User: The target is a HicB family antitoxin from a type II toxin-antitoxin system of Longimicrobium sp.

Target sequence: MIYRDYTASYEFDADDGVLHGRVEGIRDIVTFEAERVEDLEREFQISVDVYLEHCARKGREPNRPGEQRKRAAS

Starting antibody Fv, numbered sequentially along each chain: VH: QVQLQESGGGLVQPRGSLKLSCAASGFTFSDYHMNWVRQAPGKGLEWVARILTKSFNYATYYADSVRDRFTISRDDSQSMLYLQMNNLKTEDTGIYYCVREITDYIFDYWGQGTTLTVSS VL: DIQLTQSPSSLAVSAGEKVTMNCKSSQNLFESFDRRNGLAWYRQKPGQSPKLLIYWASTRESGVPDRFTGSGSGTDFTLTISSVQAEDLAVYYCKQLVGDATFGGGTKLEIK

Computed backbone of the complex, before any changes:
Amino acid sequence: MIYRDYTASYEFDADDGVLHGRVEGIRDIVTFEAERVEDLEREFQISVDVYLEHCARKGREPNRPGEQRKRAAS
Amino acid sequence: QVQLQESGGGLVQPRGSLKLSCAASGFTFSDYHMNWVRQAPGKGLEWVARILTKSFNYATYYADSVRDRFTISRDDSQSMLYLQMNNLKTEDTGIYYCVREITDYIFDYWGQGTTLTVSS
Amino acid sequence: DIQLTQSPSSLAVSAGEKVTMNCKSSQNLFESFDRRNGLAWYRQKPGQSPKLLIYWASTRESGVPDRFTGSGSGTDFTLTISSVQAEDLAVYYCKQLVGDATFGGGTKLEIK
Repeated sequence: MIYRDYTASYEFDADDGVLHGRVEGIRDIVTFEAERVEDLEREFQISVDVYLEHCARKGREPNRPGEQRKRAAS
Repeated sequence: QVQLQESGGGLVQPRGSLKLSCAASGFTFSDYHMNWVRQAPGKGLEWVARILTKSFNYATYYADSVRDRFTISRDDSQSMLYLQMNNLKTEDTGIYYCVREITDYIFDYWGQGTTLTVSS
Repeated sequence: DIQLTQSPSSLAVSAGEKVTMNCKSSQNLFESFDRRNGLAWYRQKPGQSPKLLIYWASTRESGVPDRFTGSGSGTDFTLTISSVQAEDLAVYYCKQLVGDATFGGGTKLEIK
């Protein structure tokens, strides 16, 4: 899944019966949950939109996956 | 070396207008979000308005008590912050502080304040 | 709006004593994006403007003496002064860092 240059992974949590998703390649923690696979992309896009709005209102730069790759190369 | 100097306070009648100024020096003004905070006589602190940097499109935010009456603005080339206050009320009376924000609403430097009195 | 309630409203202590004051938030101030508690403490000495002491609940601003300690998380926060000095006479305000600024009502510290 790709949305606004972010990517995510997900896994099924058998203990609570929920799909747990995480935006990958960034330092900040952006997560989402879905009860069904067909809801994953919507919840992912919402989580990214909420994160970017949060950063904009706080007046700070959001973490970007490309920036982490540059720092990892050092 | 960081300095914030407010000016333009005074005595104004209700429904009047006044413009406050804040001169900044000792830091790169354009890199910082800026705020106005006020304090009524003998009372606590009340946030008034916030303006972000150019990279955030100079977005502005206002307390409900001043929305549509006050306008925050900045001039990065002159390192100046402004507060235009219209339709003033007696409850607007107080000391107005120019405040630097480093990030995430952290107010790290406050000016000495300028006093506004709204009375008939 | 996030409401902040400070207690006590005032207190008086002797120099050298330990002081503890509290700030309670109407909402959880922990932000999961960066794992920070969004609370700051300010000191306002008589006739002066406020000065930042603590941010992110427990991080001391540069130049602030180590007798000032911030602690707490979620909705309950504490400012502790381990050995009060005469110059600590002030009103202390908490402020949340989560949304549009709101301040607590203040705690006035007097030195006997």

Expert: All the structures and binding outcomes here come from computation, and none is measured.

User: Do heavy Phe56Val, heavy Asp104Glu and light Asp34Ser make the antibody stick better?

Expert: No, predicted binding is far worse, with no reliable pose. In the parent, Phe56 in CDR-H2 rests on target Ala56, Gly59 and Arg60, while Asp104 in CDR-H3 and Asp34 in CDR-L1 both form salt bridges with that arginine. Disturbing three of its partners at once may be too much.

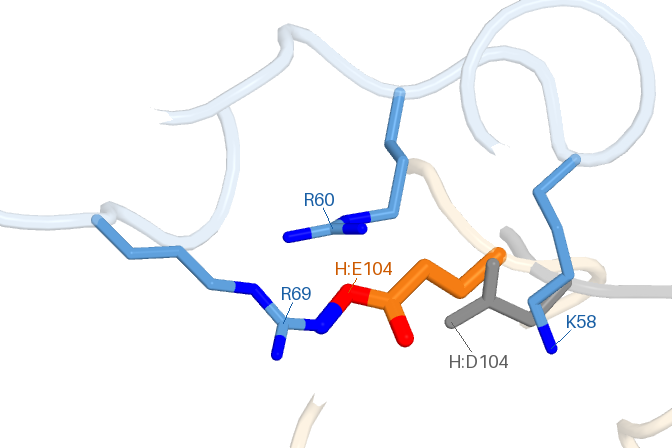
Heavy Asp104Glu near target Lys58, Arg60 and Arg69, with the old side chain gray, the new one orange and target residues blue. The close-ups each come from a single predicted structure, whose polar contacts are dashed; the description keeps to bonds found in a majority of the models.

User: Would I regret ordering heavy Phe56Thr, light Arg35Phe and light Leu97Tyr?

Expert: Probably; modelled binding falls sharply and no dependable pose emerges. Threonine lacks the broad face of Phe56. Rings also replace Arg35 in CDR-L1, which lies against target Ile29, and Leu97 in CDR-L3, whose backbone hydrogen-bonds to target Lys58. Lost packing or crowding could be responsible.

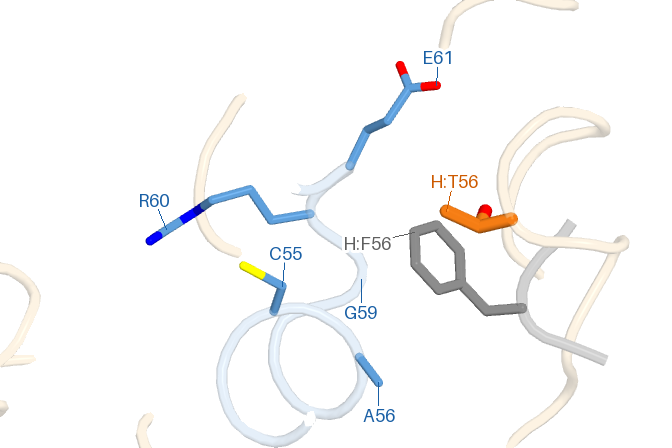
Heavy Phe56Thr beside target Ala56, Gly59, Arg60 and Glu61.

User: Does affinity improve with heavy Arg50Val, light Asp34Ser and light Arg35Trp?

Expert: No, predicted affinity drops steeply, and the placement is uncertain. Arg50 in CDR-H2 hydrogen-bonds to the backbone of target Arg57 and Lys58, which valine's side chain cannot do. Serine gives up the charge that pairs with target Arg60, and tryptophan adds bulk by target Ile29.

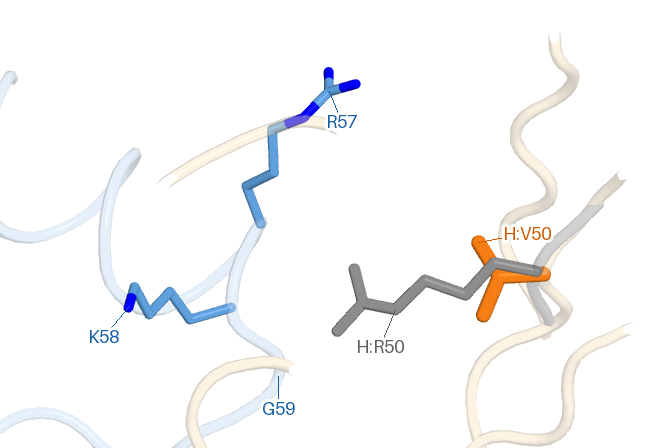
Heavy Arg50Val, overlaid on the parent's pose, with target Arg57, Lys58 and Gly59.

User: Would heavy Tyr105Leu, light Arg35Leu and light Leu97Glu raise or lower binding?

Expert: Raise it, the predictions say, so this becomes the parent. Leu35 keeps the contact with target Ile29, plausibly suiting that hydrophobic neighbour better than arginine does. Glu97 preserves the backbone bond to target Lys58, and heavy Phe56 now also reaches target Glu61. Leu105 in CDR-H3 loses the tyrosine's packing on Lys58, though, and no single substitution can take the credit.

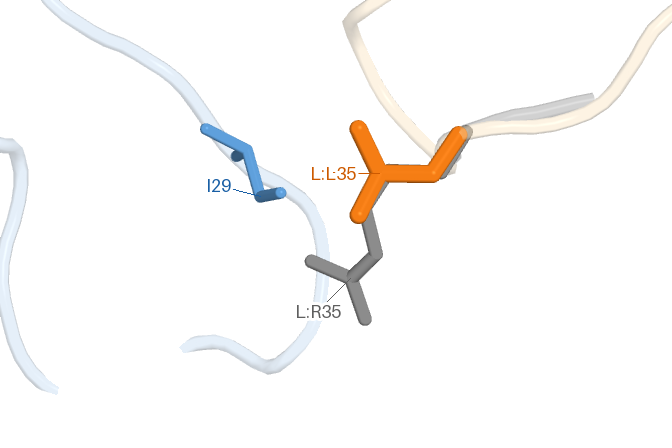
Light Arg35Leu next to target Ile29.

User: Is the grip any better with heavy His33Tyr, heavy Arg50Trp and light Glu31Asp?

Expert: No, computed binding is much worse, without a credible pose. His33 in CDR-H1 hydrogen-bonds to the backbone of target Gly59, next to where Arg50 binds, and larger rings may not fit that spot. Glu31 in CDR-L1 only grazes target His54 and Lys58 in this parent.

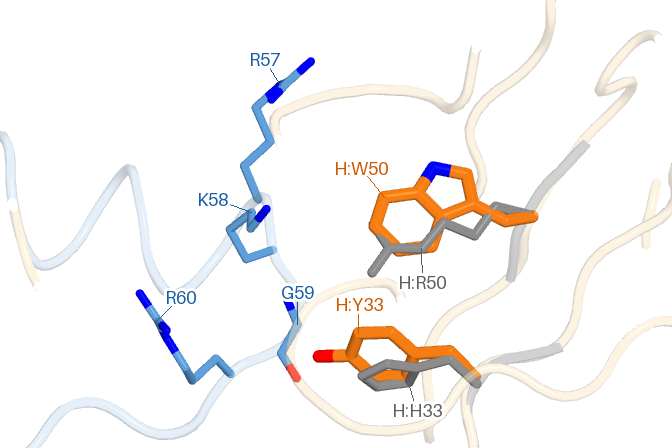
Heavy His33Tyr and Arg50Trp, overlaid on the parent's pose, with target Arg57 through Arg60.

User: Are heavy Tyr32Phe, His33Ser and Ile102Glu an order I'd regret?

Expert: Probably; binding is predicted to weaken. Serine loses the histidine's hydrogen bond and packing at target Gly59, presumably being too short. Phe32 drops a faint contact with target Ala73. Glu102 in CDR-H3 leans on target Arg71, where isoleucine brushes Ala72 and Ala73, but forms no salt bridge.

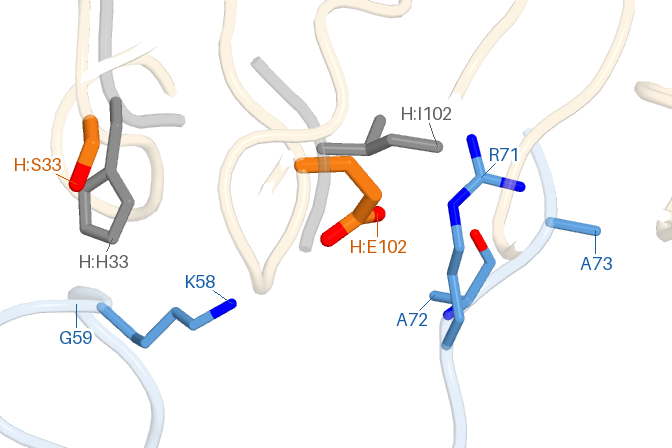
Heavy His33Ser and Ile102Glu with target Gly59, Arg71, Ala72 and Ala73.

User: Do heavy Phe56His, heavy Arg100Gln and light Glu97Asn improve affinity?

Expert: No, expected affinity drops. His56 gains a hydrogen bond to the backbone of target Gly59 but stops packing on target Ala56 and Glu61, suggesting that coverage matters more here. Heavy position 100 makes no lasting contact either way, and Asn97 retains the backbone bond to target Lys58.

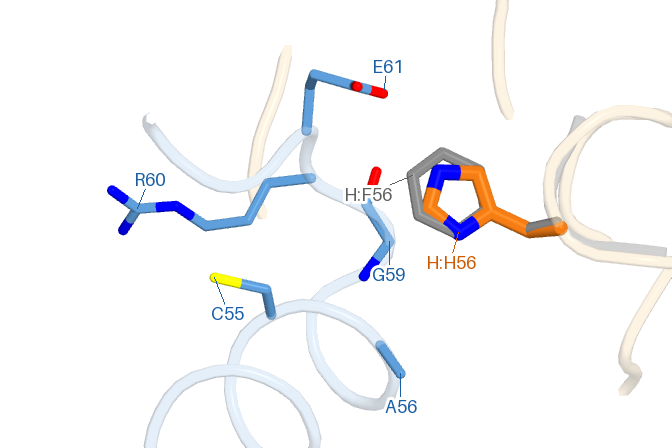
Heavy Phe56His beside target Ala56, Gly59, Arg60 and Glu61.

User: Which way does binding move with heavy Leu52Phe, light Asp34Asn and light Leu35Ile?

Expert: Down, by prediction. Phe52 in CDR-H2 presses on target Arg57, Lys58 and Gly59, where leucine makes little contact, and Ile35 still meets target Ile29. But neutral Asn34 loses the salt bridge to target Arg60, and heavy Arg50 sits near the like-charged target Arg57. Those costs may outweigh a new bridge from light Glu31 to Arg60.

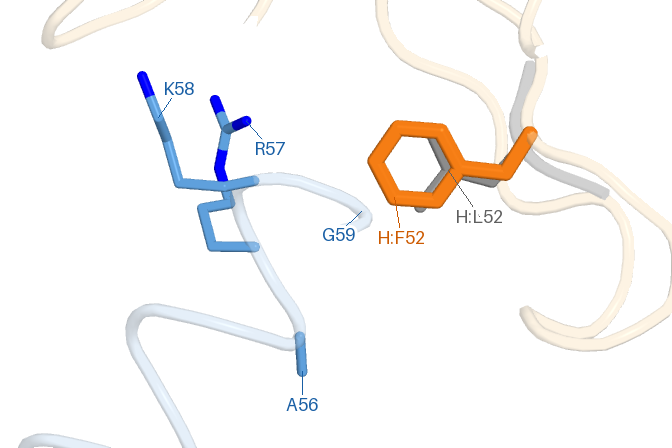
Heavy Leu52Phe with target Ala56 through Gly59.

User: Does the antibody hold on better with heavy Phe56Ser, light Phe33Trp and light Val98Tyr?

Expert: No, modelled binding is far poorer. Ser56 keeps only a trace of contact with target Gly59. Trp33 in CDR-L1 retains the backbone pairing with target Ile29 and the packing on Tyr51 and His54, but loses Val30. Light position 98 just skims target Lys58 either way. Thinner packing at two sites is a likely cause.

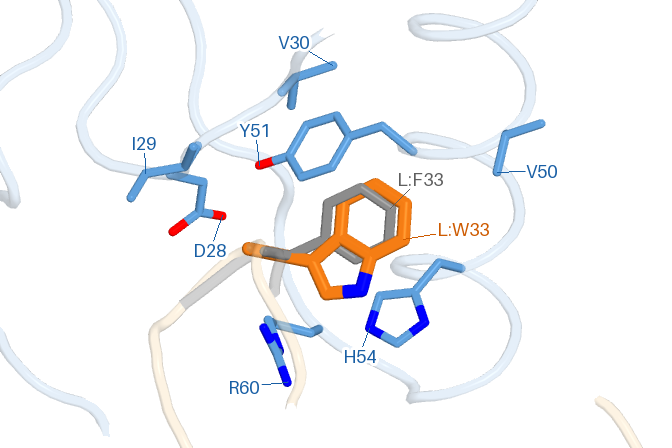
Light Phe33Trp among target Ile29, Val30, Tyr51 and His54.

User: Would I be sorry to order heavy Phe56Ala, heavy Ile102Thr and light Asp100Phe?

Expert: Probably; predicted binding falls a long way and the pose shifts. Ala56 and Thr102 make no stable contact, and Phe100 in CDR-L3 cannot replace the aspartate's salt bridge with target Arg57. Heavy Asp104 also loses its bridge to target Arg60, so the damage extends beyond the substituted positions.

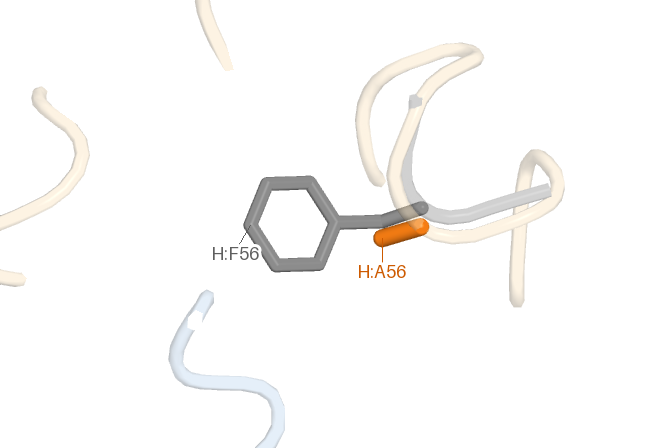
Heavy Phe56Ala, with the parent overlaid on the new pose and no target residue near enough to draw.

User: Is affinity higher with heavy Leu105Phe, light Phe33Leu and light Arg36Asp?

Expert: No, computed affinity is far lower, with no trustworthy pose. Leu105 and Arg36 have no persistent target contact in the parent, whereas Phe33 nestles against target Val30, Tyr51 and His54. Losing that ring is a natural suspect, although indirect effects of the other two remain possible.

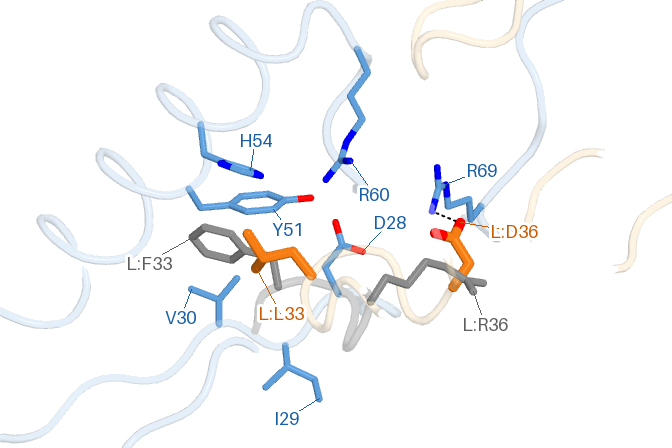
Light Phe33Leu and Arg36Asp with target Ile29, Val30, Tyr51, His54 and Arg60.

User: Should heavy Phe56Trp, Arg100Leu and Asp104Tyr raise or lower binding?

Expert: Lower it, according to the predictions. Trp56 covers the same residues as phenylalanine, heavy position 100 stays out of contact, and heavy Leu105 gains packing on target Lys58. However, Tyr104 trades the salt bridge with target Arg60 for a hydrogen bond, and light Asp34 loses its bridge too. That arginine appears to favor charged partners.

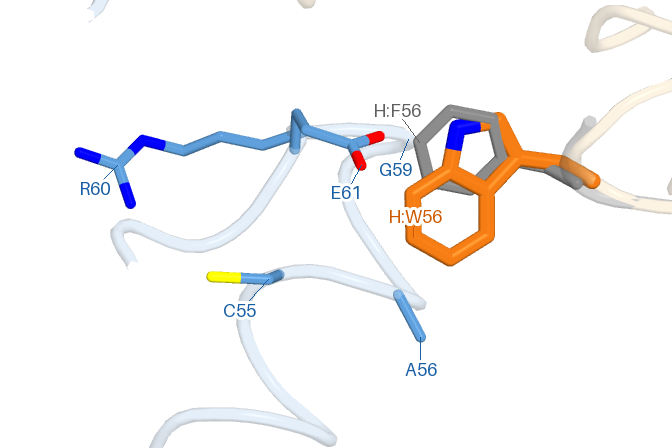
Heavy Phe56Trp beside target Ala56, Gly59, Arg60 and Glu61.

User: Do heavy Leu105Ile, light Glu31Asn and light Glu97Leu make it stick better?

Expert: Yes, predicted binding improves, and this is the new parent. Ile105 packs against target Lys58, which the parent's leucine does not. Asn31 lightly touches target His54 and Lys58 as before, plus Arg60, and the restored Leu97 keeps its backbone bond. Heavy His33 and Glu101 also gain hydrogen bonds from their backbones to target Ser74. These additions may explain the gain, which belongs to the three substitutions together.

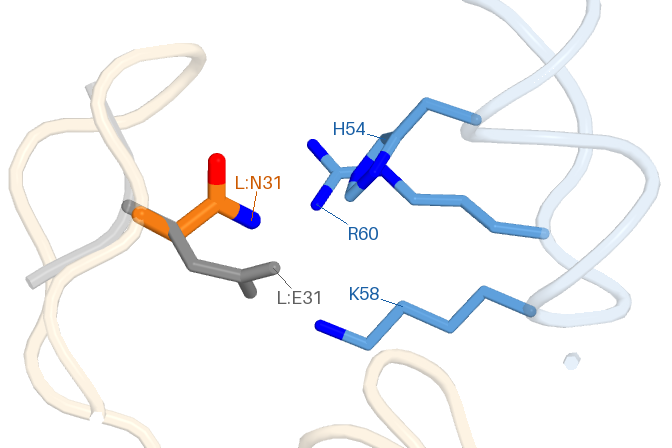
Light Glu31Asn near target His54, Lys58 and Arg60.

User: Would I regret heavy Arg50Glu, heavy Thr103Tyr and light Asp34Arg?

Expert: Probably; expected binding is far worse and no convincing pose remains. Glutamate cannot donate the hydrogen bond Arg50 makes to the backbone of target Lys58, and Arg34 would put a positive charge by target Arg60 in place of a salt bridge. Tyrosine might also disturb the backbone pairing of Thr103, in CDR-H3, with target Ala73.

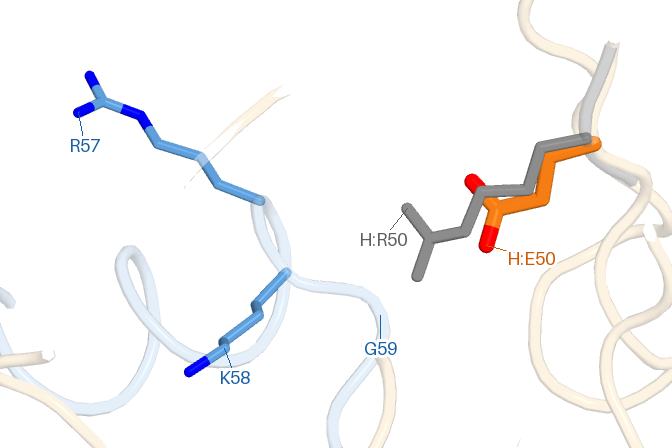
Heavy Arg50Glu, overlaid on the parent's pose, with target Arg57, Lys58 and Gly59.

User: Does affinity benefit from heavy Ser55Ala, heavy Asp104Thr and light Phe33Tyr?

Expert: No, modelled affinity drops heavily. Tyr33 preserves the phenylalanine's contacts, and Ala55 in CDR-H2 loses only a glancing touch on target Glu61. Thr104, however, gives up salt bridges to target Lys58 and Arg60, and the light Asp34 bridge goes too. New hydrogen bonds to target Arg57 and Lys58 seemingly cannot make up for that.

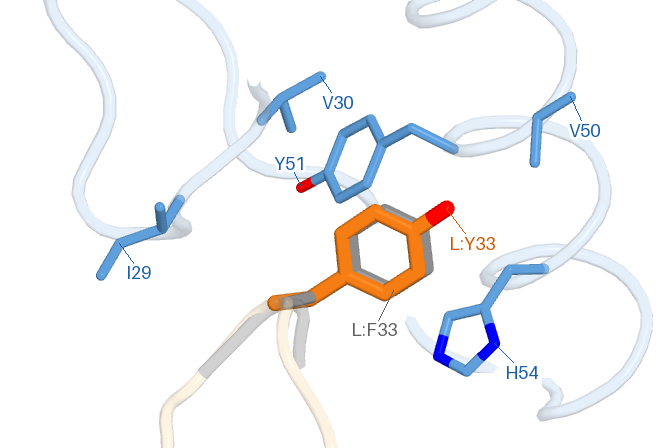
Light Phe33Tyr among target Ile29, Val30, Tyr51 and His54.

User: Would heavy Asp31His, heavy Thr103Arg and light Leu97Ser push binding up or down?

Expert: Far down, as predicted. Arg103 loses the backbone pairing with target Ala73, and His31 in CDR-H1 loses faint contacts with Ala73 and Ser74. Heavy Tyr32 and His33 let go of that tail as well. Ser97 keeps its bond to target Lys58 and a few contacts form nearby, so release of the tail is the likelier explanation.

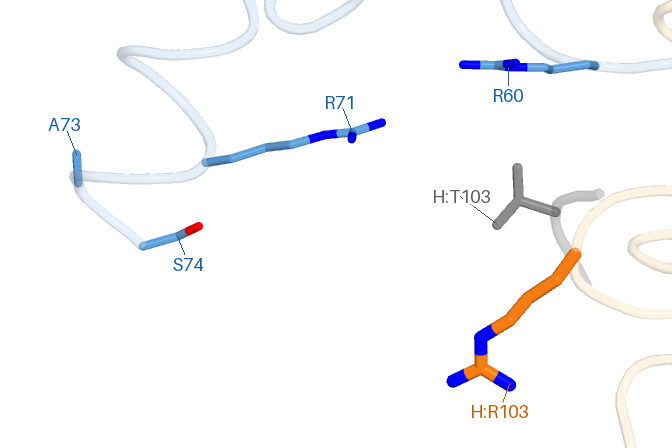
Heavy Thr103Arg with target Arg60, Arg71, Ala73 and Ser74.

User: Which design comes out best, and what does this target want?

Expert: The best predicted binder carries heavy Tyr105Ile, light Glu31Asn and light Arg35Leu relative to the start, with light Leu97 restored. Its modelled interface is moderately confident.

Final sequence: VH: QVQLQESGGGLVQPRGSLKLSCAASGFTFSDYHMNWVRQAPGKGLEWVARILTKSFNYATYYADSVRDRFTISRDDSQSMLYLQMNNLKTEDTGIYYCVREITDIIFDYWGQGTTLTVSS VL: DIQLTQSPSSLAVSAGEKVTMNCKSSQNLFNSFDLRNGLAWYRQKPGQSPKLLIYWASTRESGVPDRFTGSGSGTDFTLTISSVQAEDLAVYYCKQLVGDATFGGGTKLEIK

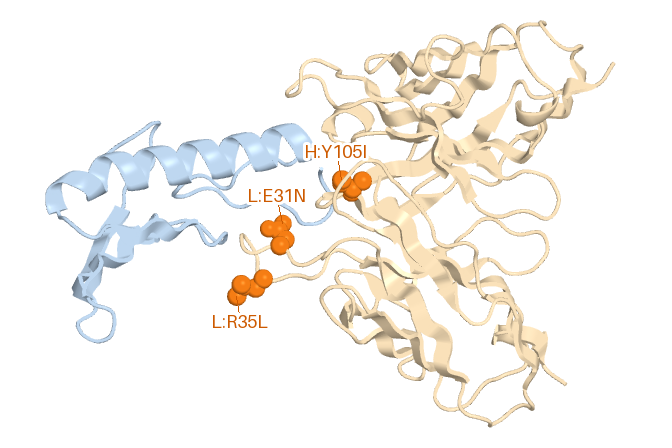
The final complex, with the target pale blue, the antibody pale orange and side chains that differ from the start as orange spheres.

Expert: The predictions favor acidic partners for the target's basic residues: aspartate at heavy 104 for Lys58 and Arg60, and at light 34 for Arg60. They favor heavy Arg50 and His33 as hydrogen-bond partners for the backbone of target Lys58 and Gly59, and phenylalanine at heavy 56, over target Gly59 to Glu61, and at light 33, against target Val30, Tyr51 and His54.

Aliphatic side chains suit light 35, by target Ile29, and heavy 105, by target Lys58. Light 97 keeps its backbone bond with several different side chains. The target's tail, Arg71 to Ser74, is held by heavy Tyr32, His33 and Glu101 to Thr103, with light Tyr55 and Glu61 meeting Arg71.

Since every step combines substitutions, individual effects are inferred, but the predictions argue against shrinking either phenylalanine, neutralizing or reversing either aspartate, replacing heavy Arg50 or His33, and putting bulky residues at heavy 103.